Changing a minibinder against ribosomal RNA methyltransferase H

The target is bacterial ribosomal RNA large subunit methyltransferase H.

Target sequence: MKEFHLITVGKLKDKHLEAIEADYLKRIKNPKLILHEVKASADHPETEAKNVIKKVETLSSDSKMILLTEFGTEYDSQKFSRWLSTEIQNHCLIFVVCGAQGPSSALKEKAHFQLSLSALTLPHKLARILLVEQLYRAQTIREGHPYHN

Starting binder sequence: GSSDDDDDRDAREFVSFLRALVVGRKVDAAAFREFLQSPKRFGLFRGIFASIFGDPDFVRNVLANSSPENAELLRELLAKLEAAS

A model of the two together, with the target as the first chain:
């Protein structure tokens, strides 16, 4: 089973959101999801992109980078769970949630896959919380836990 | 269960409602209204709701992509946030 990582740009800076994220991270354990926070550079999106790419390369030389974008592939929860289960078996997965400036073209070009949670442009803190919720939901579907229902 | 288990369940319920409203999934309207009417549960998450839906452009985009039913529920939330401010 390969590694399972989430790279986020910047901090949530909200105690309630941090607690919610921590609860989901605690519950994602087959495999465990490891969070990596990369420094935000709001004025320098190219610098943000380079820092994310460097972090991806540090984590694994054989990884699949999955970038959260509004134009990426959108799955219902059942399809997402099946897709995720297959990908985890075959790859070190690294999810990336960009900061307030959104994904740069450099990140889009580097990404192996682009995933969408919604056709709407989501505020980045919301996108981060919804992603961990969807990853937990995918685990519960795989394990037959009633959370999804 | 303990109060910690109840708080964790309330947080997951909160995120489920938030996702459904924003992404455009069906919301259990009775459960959502009960959530909003609970001083404990609404009080815990009022600040987060206000933060997320404080951007009028984002609210407009969510409403434009919502079913009539979800739009009604979001408007009820917005009214409750205004009354609490």
């Amino acid at each position: 089973m390969k590694e399972f990582h989430l790279i986020t740009v910047g901090k949530l800076k909200d105690k309630h959101l941090e607690a919610i994220e921590a609860d989901y991270l605690k519950r994602i354990k087959n495999p465990k999801l490891i969070l990596h926070e990369v420094k935000a550079s709001a004025d320098h999106p190219e610098t943000e992109a380079k820092n994310v790419i460097k972090k991806v390369e540090t984590l694994s030389s054989d990884s699949k980078m999955i970038l959260l974008t509004e134009f990426g592939t959108e799955y219902d929860s059942q399809k997402f769970s099946r897709w995720l289960s297959t990908e985890i078996q075959n790859h070190c997965l690294i999810f990336v949630v960009c900061g307030a400036q959104g994904p740069s073209s450099a990140l889009k070009e580097k990404a192996h896959f682009q995933l969408s949670l919604s056709a709407l442009t989501l505020p980045h803190k919301l996108a981060r919380i919804l992603l961990v919720e969807q990853l937990y939901r995918a685990q519960t579907i795989r394990e037959g836990h009633p959370y999804h229902n | 269960g303990s109060s910690d288990d109840d708080d964790d369940r309330d947080a997951r319920e909160f995120v489920s409602f938030l996702r459904a409203l924003v992404v455009g999934r069906k919301v259990d309207a009775a459960a959502f209204r009960e959530f909003l009417q609970s001083p404990k549960r609404f009080g815990l998450f009022r600040g987060i709701f206000a933060s997320i839906f404080g951007d009028p452009d984002f609210v407009r985009n969510v409403l434009a992509n919502s079913s009539p039913e979800n739009a009604e529920l979001l408007r009820e939330l917005l009214a409750k946030l205004e009354a609490a401010s």

All structures and binding effects here are predictions from computer-built interfaces, and none has been measured.

Were the binder to carry V15L/R25Q, how would it be predicted to fare against the starting design? Likely worse. In the binder's first helix, Val15 packs against the target's Ile20, Tyr24, Ile129 and Glu133, whereas leucine misses both isoleucines. In the following loop, Gln25 gives up arginine's salt bridge to target Glu74. Either loss could matter, and the starting design remains the running best.

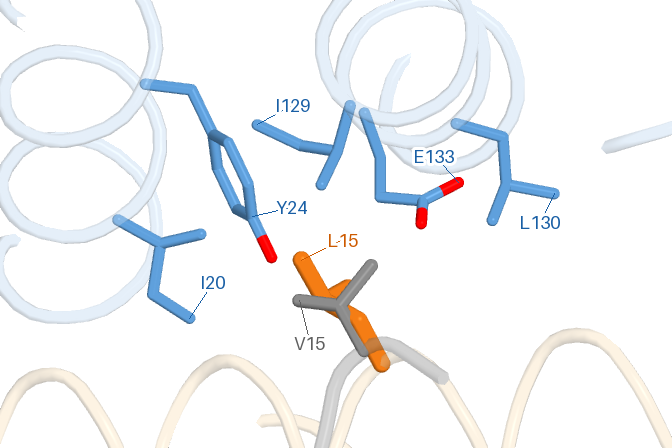
V15L beside target Ile20, Tyr24, Ile129 and Glu133, with the old side chain gray, the new one orange and target residues blue. Only one of the repeated predictions is pictured each time, with dashes for its possible hydrogen bonds; the text goes by what most predictions agree on, which may be fewer bonds.

Is the V15N/R19K candidate predicted to bind more strongly than the running best? No, much more weakly. It has no reliable pose, so any explanation rests on the old contacts. Asparagine puts a polar amide where Val15 meets largely hydrophobic surface, and lysine may not reproduce the packing of first-helix Arg19 against target Leu130 and Gln134.

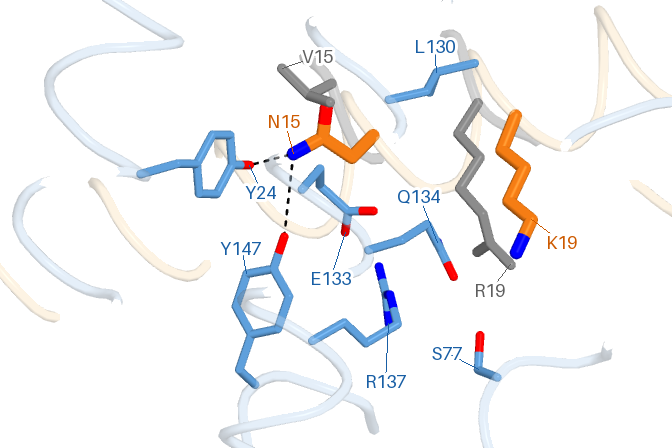
V15N/R19K with target Tyr24, Leu130, Glu133 and Gln134.

Is V23A/I48M expected to be deleterious to binding? Yes, severely. The binder's Val23, in the first helix, only grazes target Glu74, Leu117 and Ser118, while Ile48, in the third, rests against target His16 and Leu17. Flexible methionine may fit there less well than branched isoleucine, but the model finds no dependable placement, and the two changes cannot be separated.

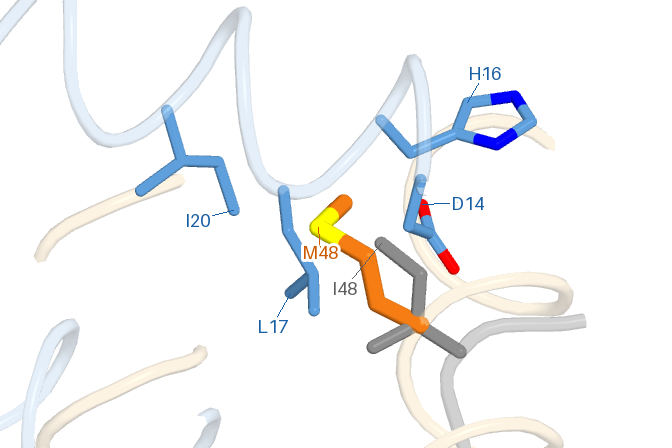
I48M near target His16, Leu17 and Ile20.

Does R19D/F58I gain or lose predicted affinity? It loses a great deal. Aspartate removes a positive charge near target Arg137, but is probably too short and polar to cover Leu130 as Arg19 does. Isoleucine replaces the ring of fourth-helix Phe58, which lies against target Pro123 and Leu126. With no trustworthy pose, the cause stays uncertain.

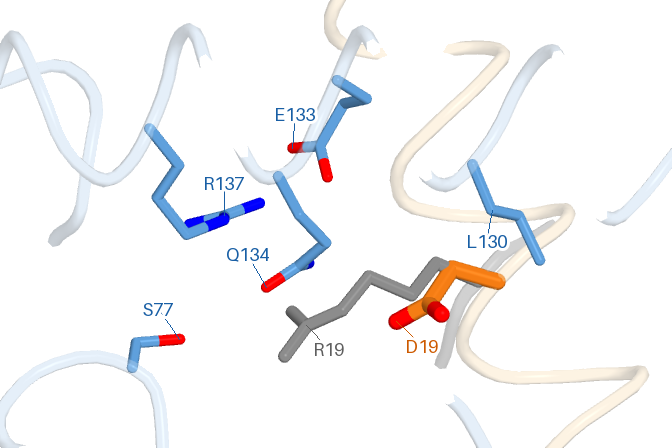
R19D near target Leu130, Gln134 and Arg137.

True or false: V23E strengthens predicted binding. False; it becomes far weaker, and the model cannot place the binder with confidence. Although Val23 makes only glancing contact, a glutamate there would bring negative charge toward target Glu74 and hydrophobic Leu117. Repulsion, or the cost of shielding that charge from water, may explain the drop.

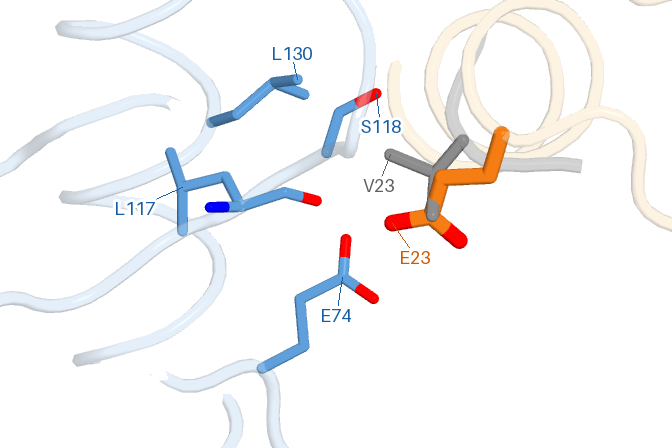
V23E beside target Glu74, Leu117 and Ser118.

Is L44V/N65R bad news for predicted binding? No, good news: it rises. Third-helix position 44 brushes target His16 with either side chain. In the fourth helix, Asn65 hardly reaches target Leu120, but arginine packs against it, plausibly through its long hydrocarbon stem. Meanwhile the binder's Phe58 loses target Leu126. Neither change is tested alone, and both enter the running best.

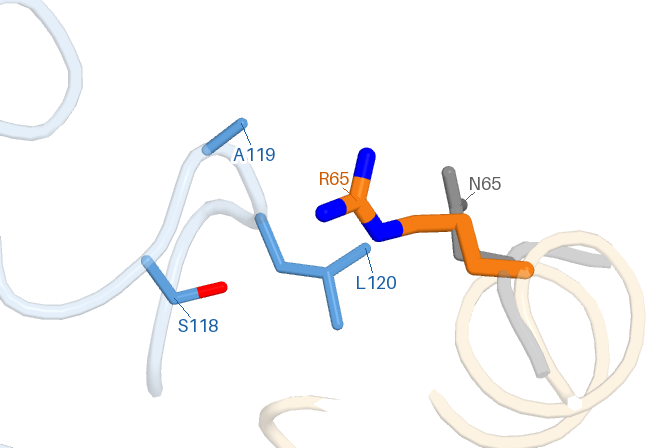
N65R beside target Ser118, Ala119 and Leu120.

Were the binder to carry F58Q, how would it fare in the predictions? Likely better than the running best. Glutamine packs on target Pro123 just as phenylalanine does, so this loop contact seems not to need a ring. The binder also shifts: its Asp7 meets target His16, Arg12 meets Ile20 and Val22 meets Leu122. Its Asp8 leaves both an unfavorable spot near target Asp23 and a salt bridge with Arg27, and its Phe14 leaves Ile20. The gain may come from this resettling, and F58Q is carried forward.

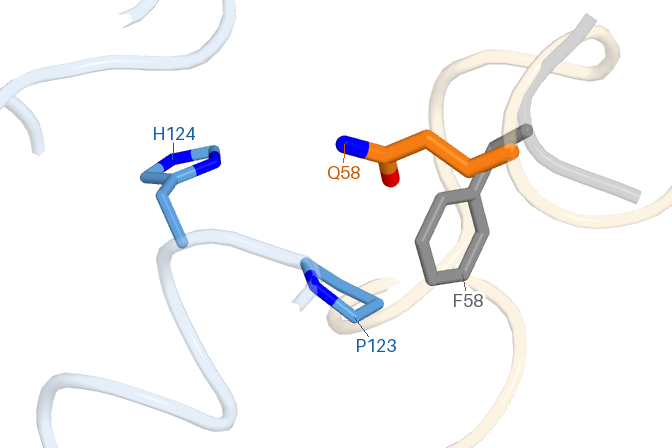
F58Q near target Pro123 and His124, with the old binder overlaid on the new pose.

Is the D7N/R12W candidate a stronger predicted binder than the running best? No, about equivalent. Both changes lie in the first helix. Asn7 keeps aspartate's contact with target His16. Trp12 keeps target Ile20 and spreads over Tyr24, Ile129 and Glu133, but forfeits arginine's salt bridge to Asp23. Broader packing may simply offset the lost charge pair, and the changes are not kept.

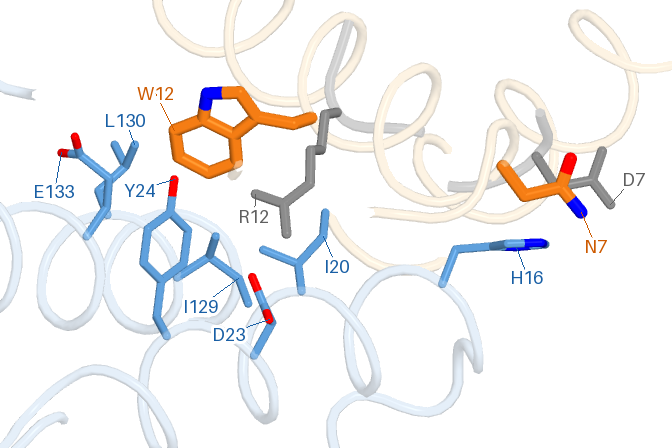
D7N/R12W with target His16, Ile20, Asp23, Tyr24 and Ile129.

Is R65Y deleterious to modelled binding? Yes. In the running best, the binder's Arg65 forms a hydrogen bond to the backbone of target Thr121. Tyrosine packs on neighboring Leu120 without making that bond, and the binder's Val22 loses target Pro123. Packing alone appears to be a poor substitute for arginine's hold on this loop.

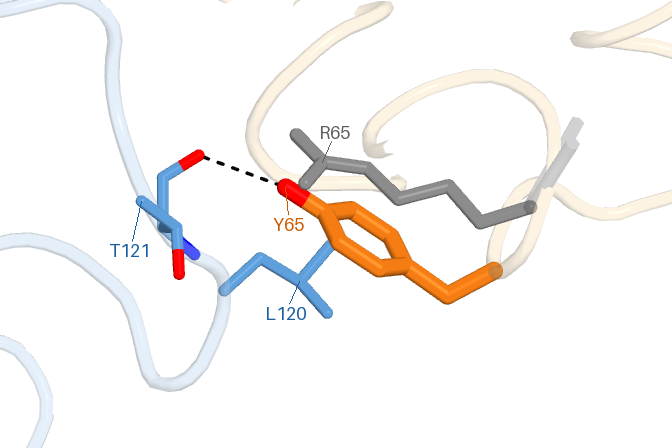
R65Y beside target Leu120 and Thr121.

Does I48A gain or lose predicted affinity? It loses heavily. Alanine keeps the binder's backbone hydrogen bond to target Asp14 and still touches Leu17, but no longer packs on His16. The pose shifts, and the binder's Arg12 loses both target Ile20 and its salt bridge to Asp23. Isoleucine's bulk seems to brace the binder against this target helix.

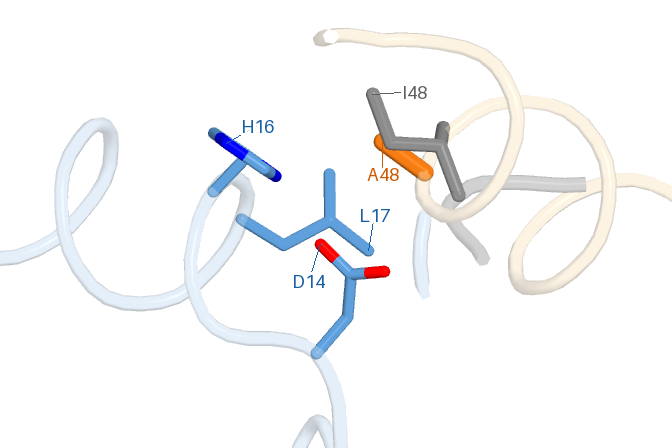
I48A beside target Asp14, His16 and Leu17.

True or false: I48F strengthens predicted binding. False; it falls sharply, leaving no credible pose. Phenylalanine is hydrophobic too, but its broad, rigid ring may not fit where isoleucine meets target His16 and Leu17. Taken with the alanine result, this suggests that the site needs a particular size and shape.

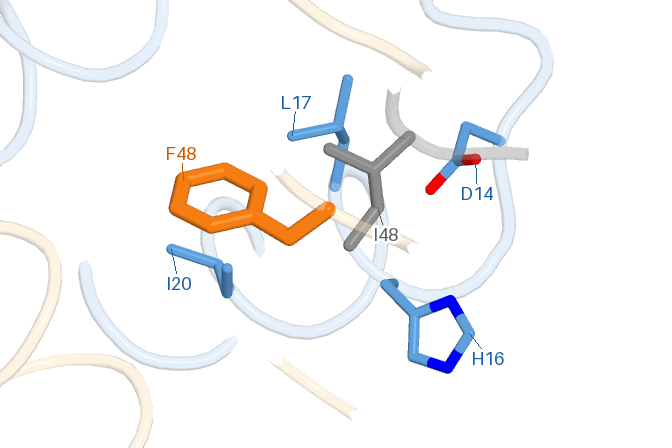
I48F near target His16, Leu17 and Ile20.

Is A11G bad news for predicted binding? No, it is roughly neutral. First-helix Ala11 packs on target His16, whereas glycine, lacking a side chain, only skims Ile20. The binder shifts, its Arg12 leaving target Ile20 and its Asp8 gaining a salt bridge to Lys26 while approaching the like-charged Asp23. These exchanges may cancel, and the running best keeps alanine.

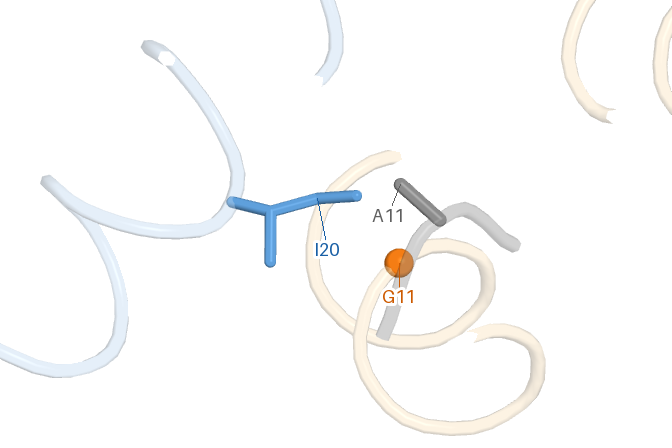
A11G near target Ile20, with the old binder overlaid on the new pose.

Were the binder to carry F53Y/R65K, how would its predicted binding compare? Likely far worse. Tyr53, in the loop after the third helix, preserves phenylalanine's contact with target Pro123. Lys65 packs on target Leu120 but misses the hydrogen bond to Thr121, and the binder's Val22 loses Pro123, as happens with R65Y. Positive charge alone may not replace arginine, though the added hydroxyl at position 53 could also contribute.

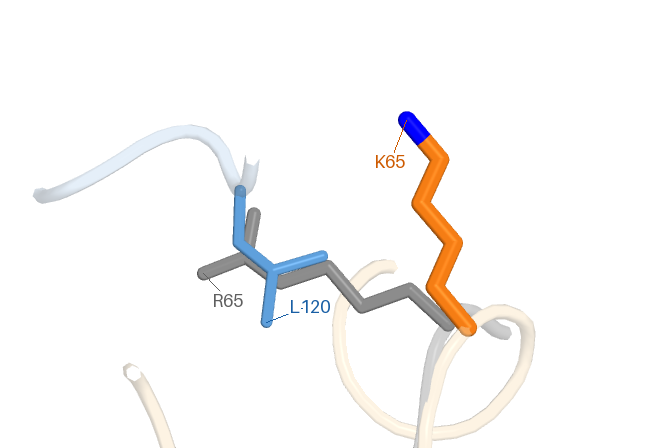
R65K near target Leu120, with the old binder overlaid on the new pose.

Is the D8K/S16R candidate predicted to bind more strongly than the running best? Yes. In the first helix, Asp8 scarcely contacts target His16 and Ala19. Lysine lays its stem against Ala19 and Ile20 and forms a salt bridge with Asp23, suiting both the hydrophobic and acidic parts of that target helix. Binder position 16 has no lasting contact before or after, so Lys8 is the likelier contributor, though it is not tested alone. Both changes are kept.

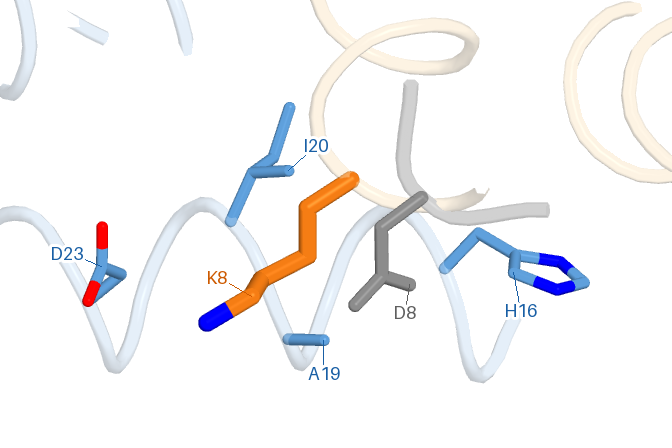
D8K beside target His16, Ala19, Ile20 and Asp23.

Is F53T/N61A expected to be deleterious to binding? Yes, strongly. Small, polar threonine abandons the packing of Phe53 on target Pro123, while fourth-helix Ala61 adds only a faint touch on Leu120 where asparagine had no steady contact. The binder moves, its Val22 losing target Leu126 and its Ser51 losing a hydrogen bond to the Leu12 backbone. The ring may help anchor the pose.

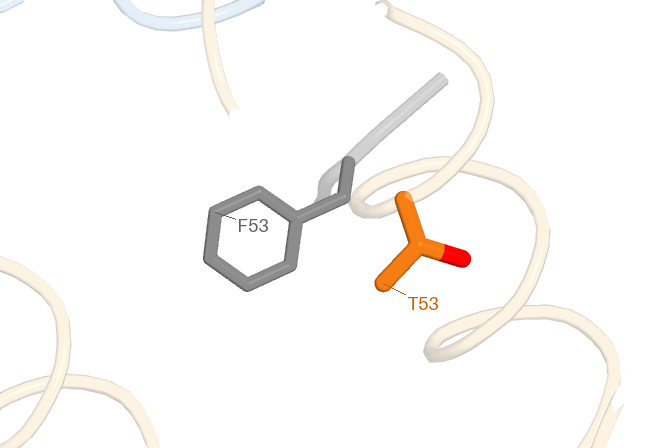
F53T with the old binder overlaid on the new pose and no target residue near enough to draw.

Does V23L/I48E gain or lose predicted affinity? It loses by a wide margin. Leu23, like valine, only grazes the target around Ser118. Glu48 trades isoleucine's packing on target His16 and Leu17 for contact with Leu126, and sits near the like-charged Asp14. In the shifted pose, the binder's Arg19 leaves target Leu130. Charge at a hydrophobic site is a plausible cause, though V23L may share the blame.

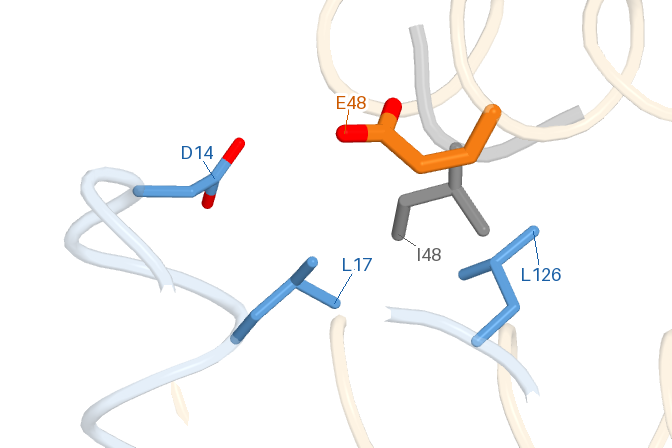
I48E near target Asp14, Leu17 and Leu126, with the old binder overlaid on the new pose.

True or false: G47P/I48A strengthens predicted binding. False; it is far weaker. Pro47 loses glycine's light contact with target Asp14 and may strain the binder's third helix, while Ala48 again lets go of target His16. The pose moves, breaking the hydrogen bonds from the binder's Ser51 and Arg65. Because I48A is already very costly alone, proline's share is unclear.

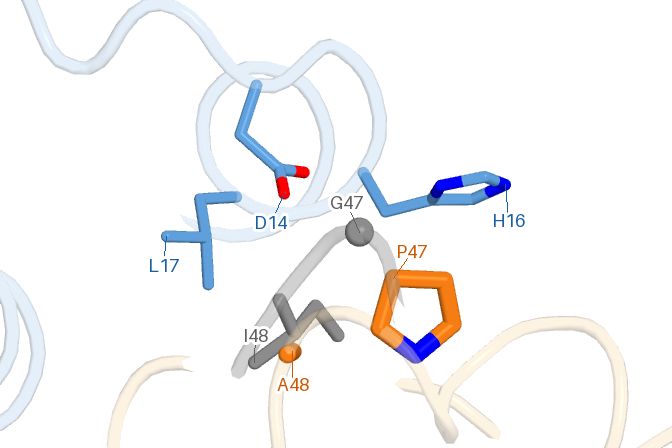
G47P/I48A near target Asp14, His16 and Leu17.

Is R9A/A11F bad news for predicted binding? Yes, it suffers greatly. First-helix position 9 has no stable target contact either way. Ala11 now rests on target Ile20, and phenylalanine extends this to Leu126, Ile129 and Glu133. However, the binder shifts, its Arg12 losing target Ile20 and Asp23 and its Arg19 losing Leu130. The ring seems to make its contacts at its neighbors' expense, although an effect of R9A cannot be excluded.

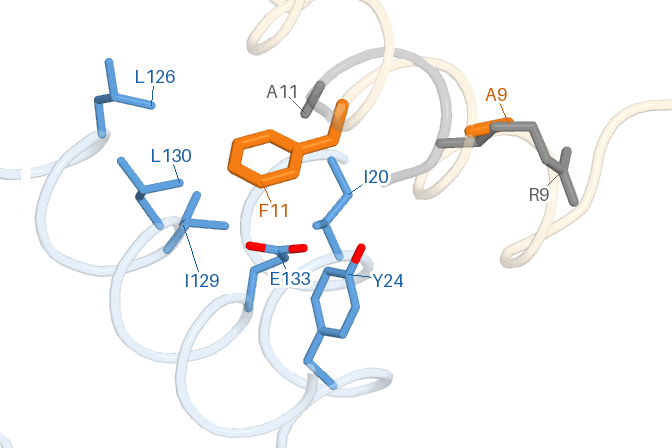
R9A/A11F with target Ile20, Leu126, Ile129 and Glu133, the old binder overlaid on the new pose.

Were the binder to carry S51A/R65S, how would it be expected to fare? Likely far worse than the running best. Third-helix Ala51 lacks the hydroxyl that bonds serine to the backbone of target Leu12. Ser65 is too short to keep arginine's packing on target Leu120 or its hydrogen bond to Thr121. The binder thus loses its hold on both target loops, and either loss could drive the decline.

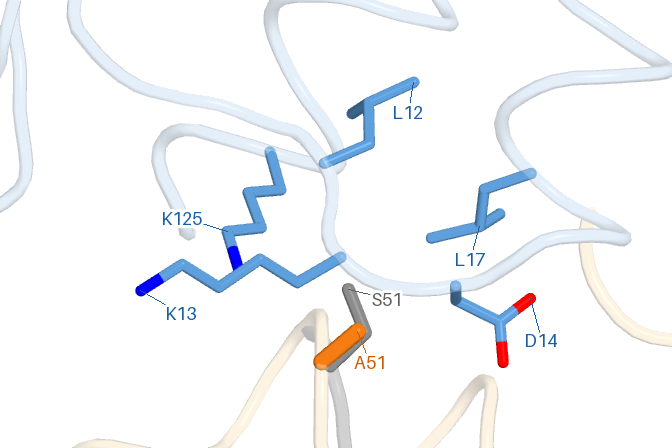
S51A beside target Leu12, Lys13, Asp14, Leu17 and Lys125.

The overall best design carries D8K/S16R/L44V/F58Q/N65R. It is predicted to bind far better than the starting design, with a confidently modelled interface.

Final binder sequence: GSSDDDDKRDAREFVRFLRALVVGRKVDAAAFREFLQSPKRFGVFRGIFASIFGDPDQVRNVLARSSPENAELLRELLAKLEAAS

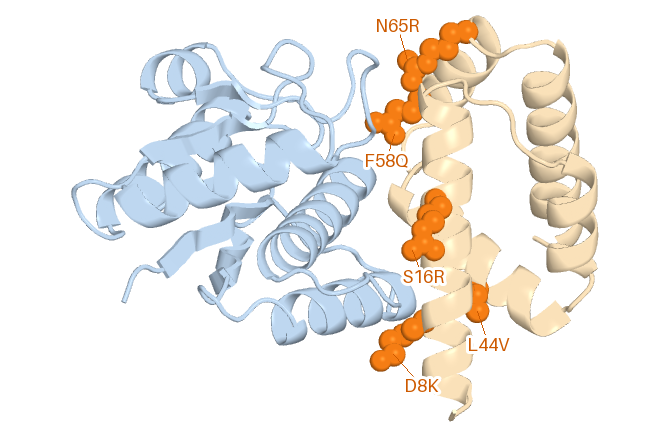
The final complex, with the target pale blue, the binder pale orange and side chains that differ from the start as orange spheres.

The predictions favor closely fitted hydrophobic packing, held by a few polar contacts. Along the binder's first helix, they favor long, positive side chains at positions 8 and 12, covering target Ile20 and pairing with Asp23, although tryptophan at 12 does about as well alongside D7N. Position 11 appears to suit a small residue. The binder's Val15, Arg19 and Val22 cover target Ile129, Leu130 and Leu126, respectively.

Further along the binder, the predictions favor isoleucine at 48 against target His16 and Leu17, since every candidate that replaces it fares far worse. The binder's Ile52, Phe53 and Gln58 gather around target Pro123, with glutamine preferred to phenylalanine at 58. Its Ser51 and Arg65 supply hydrogen bonds to the target backbone at Leu12 and Thr121.

The changes to avoid, on these predictions, are glutamate at binder position 23, shrinking or enlarging Ile48, and replacing Arg65. Paired changes also argue, less directly, against negative charge at 48, a bulky ring at 11, and altering Val15, Arg19, Ser51 or Phe53. Extra contacts seem to help only when the neighboring anchors stay in place.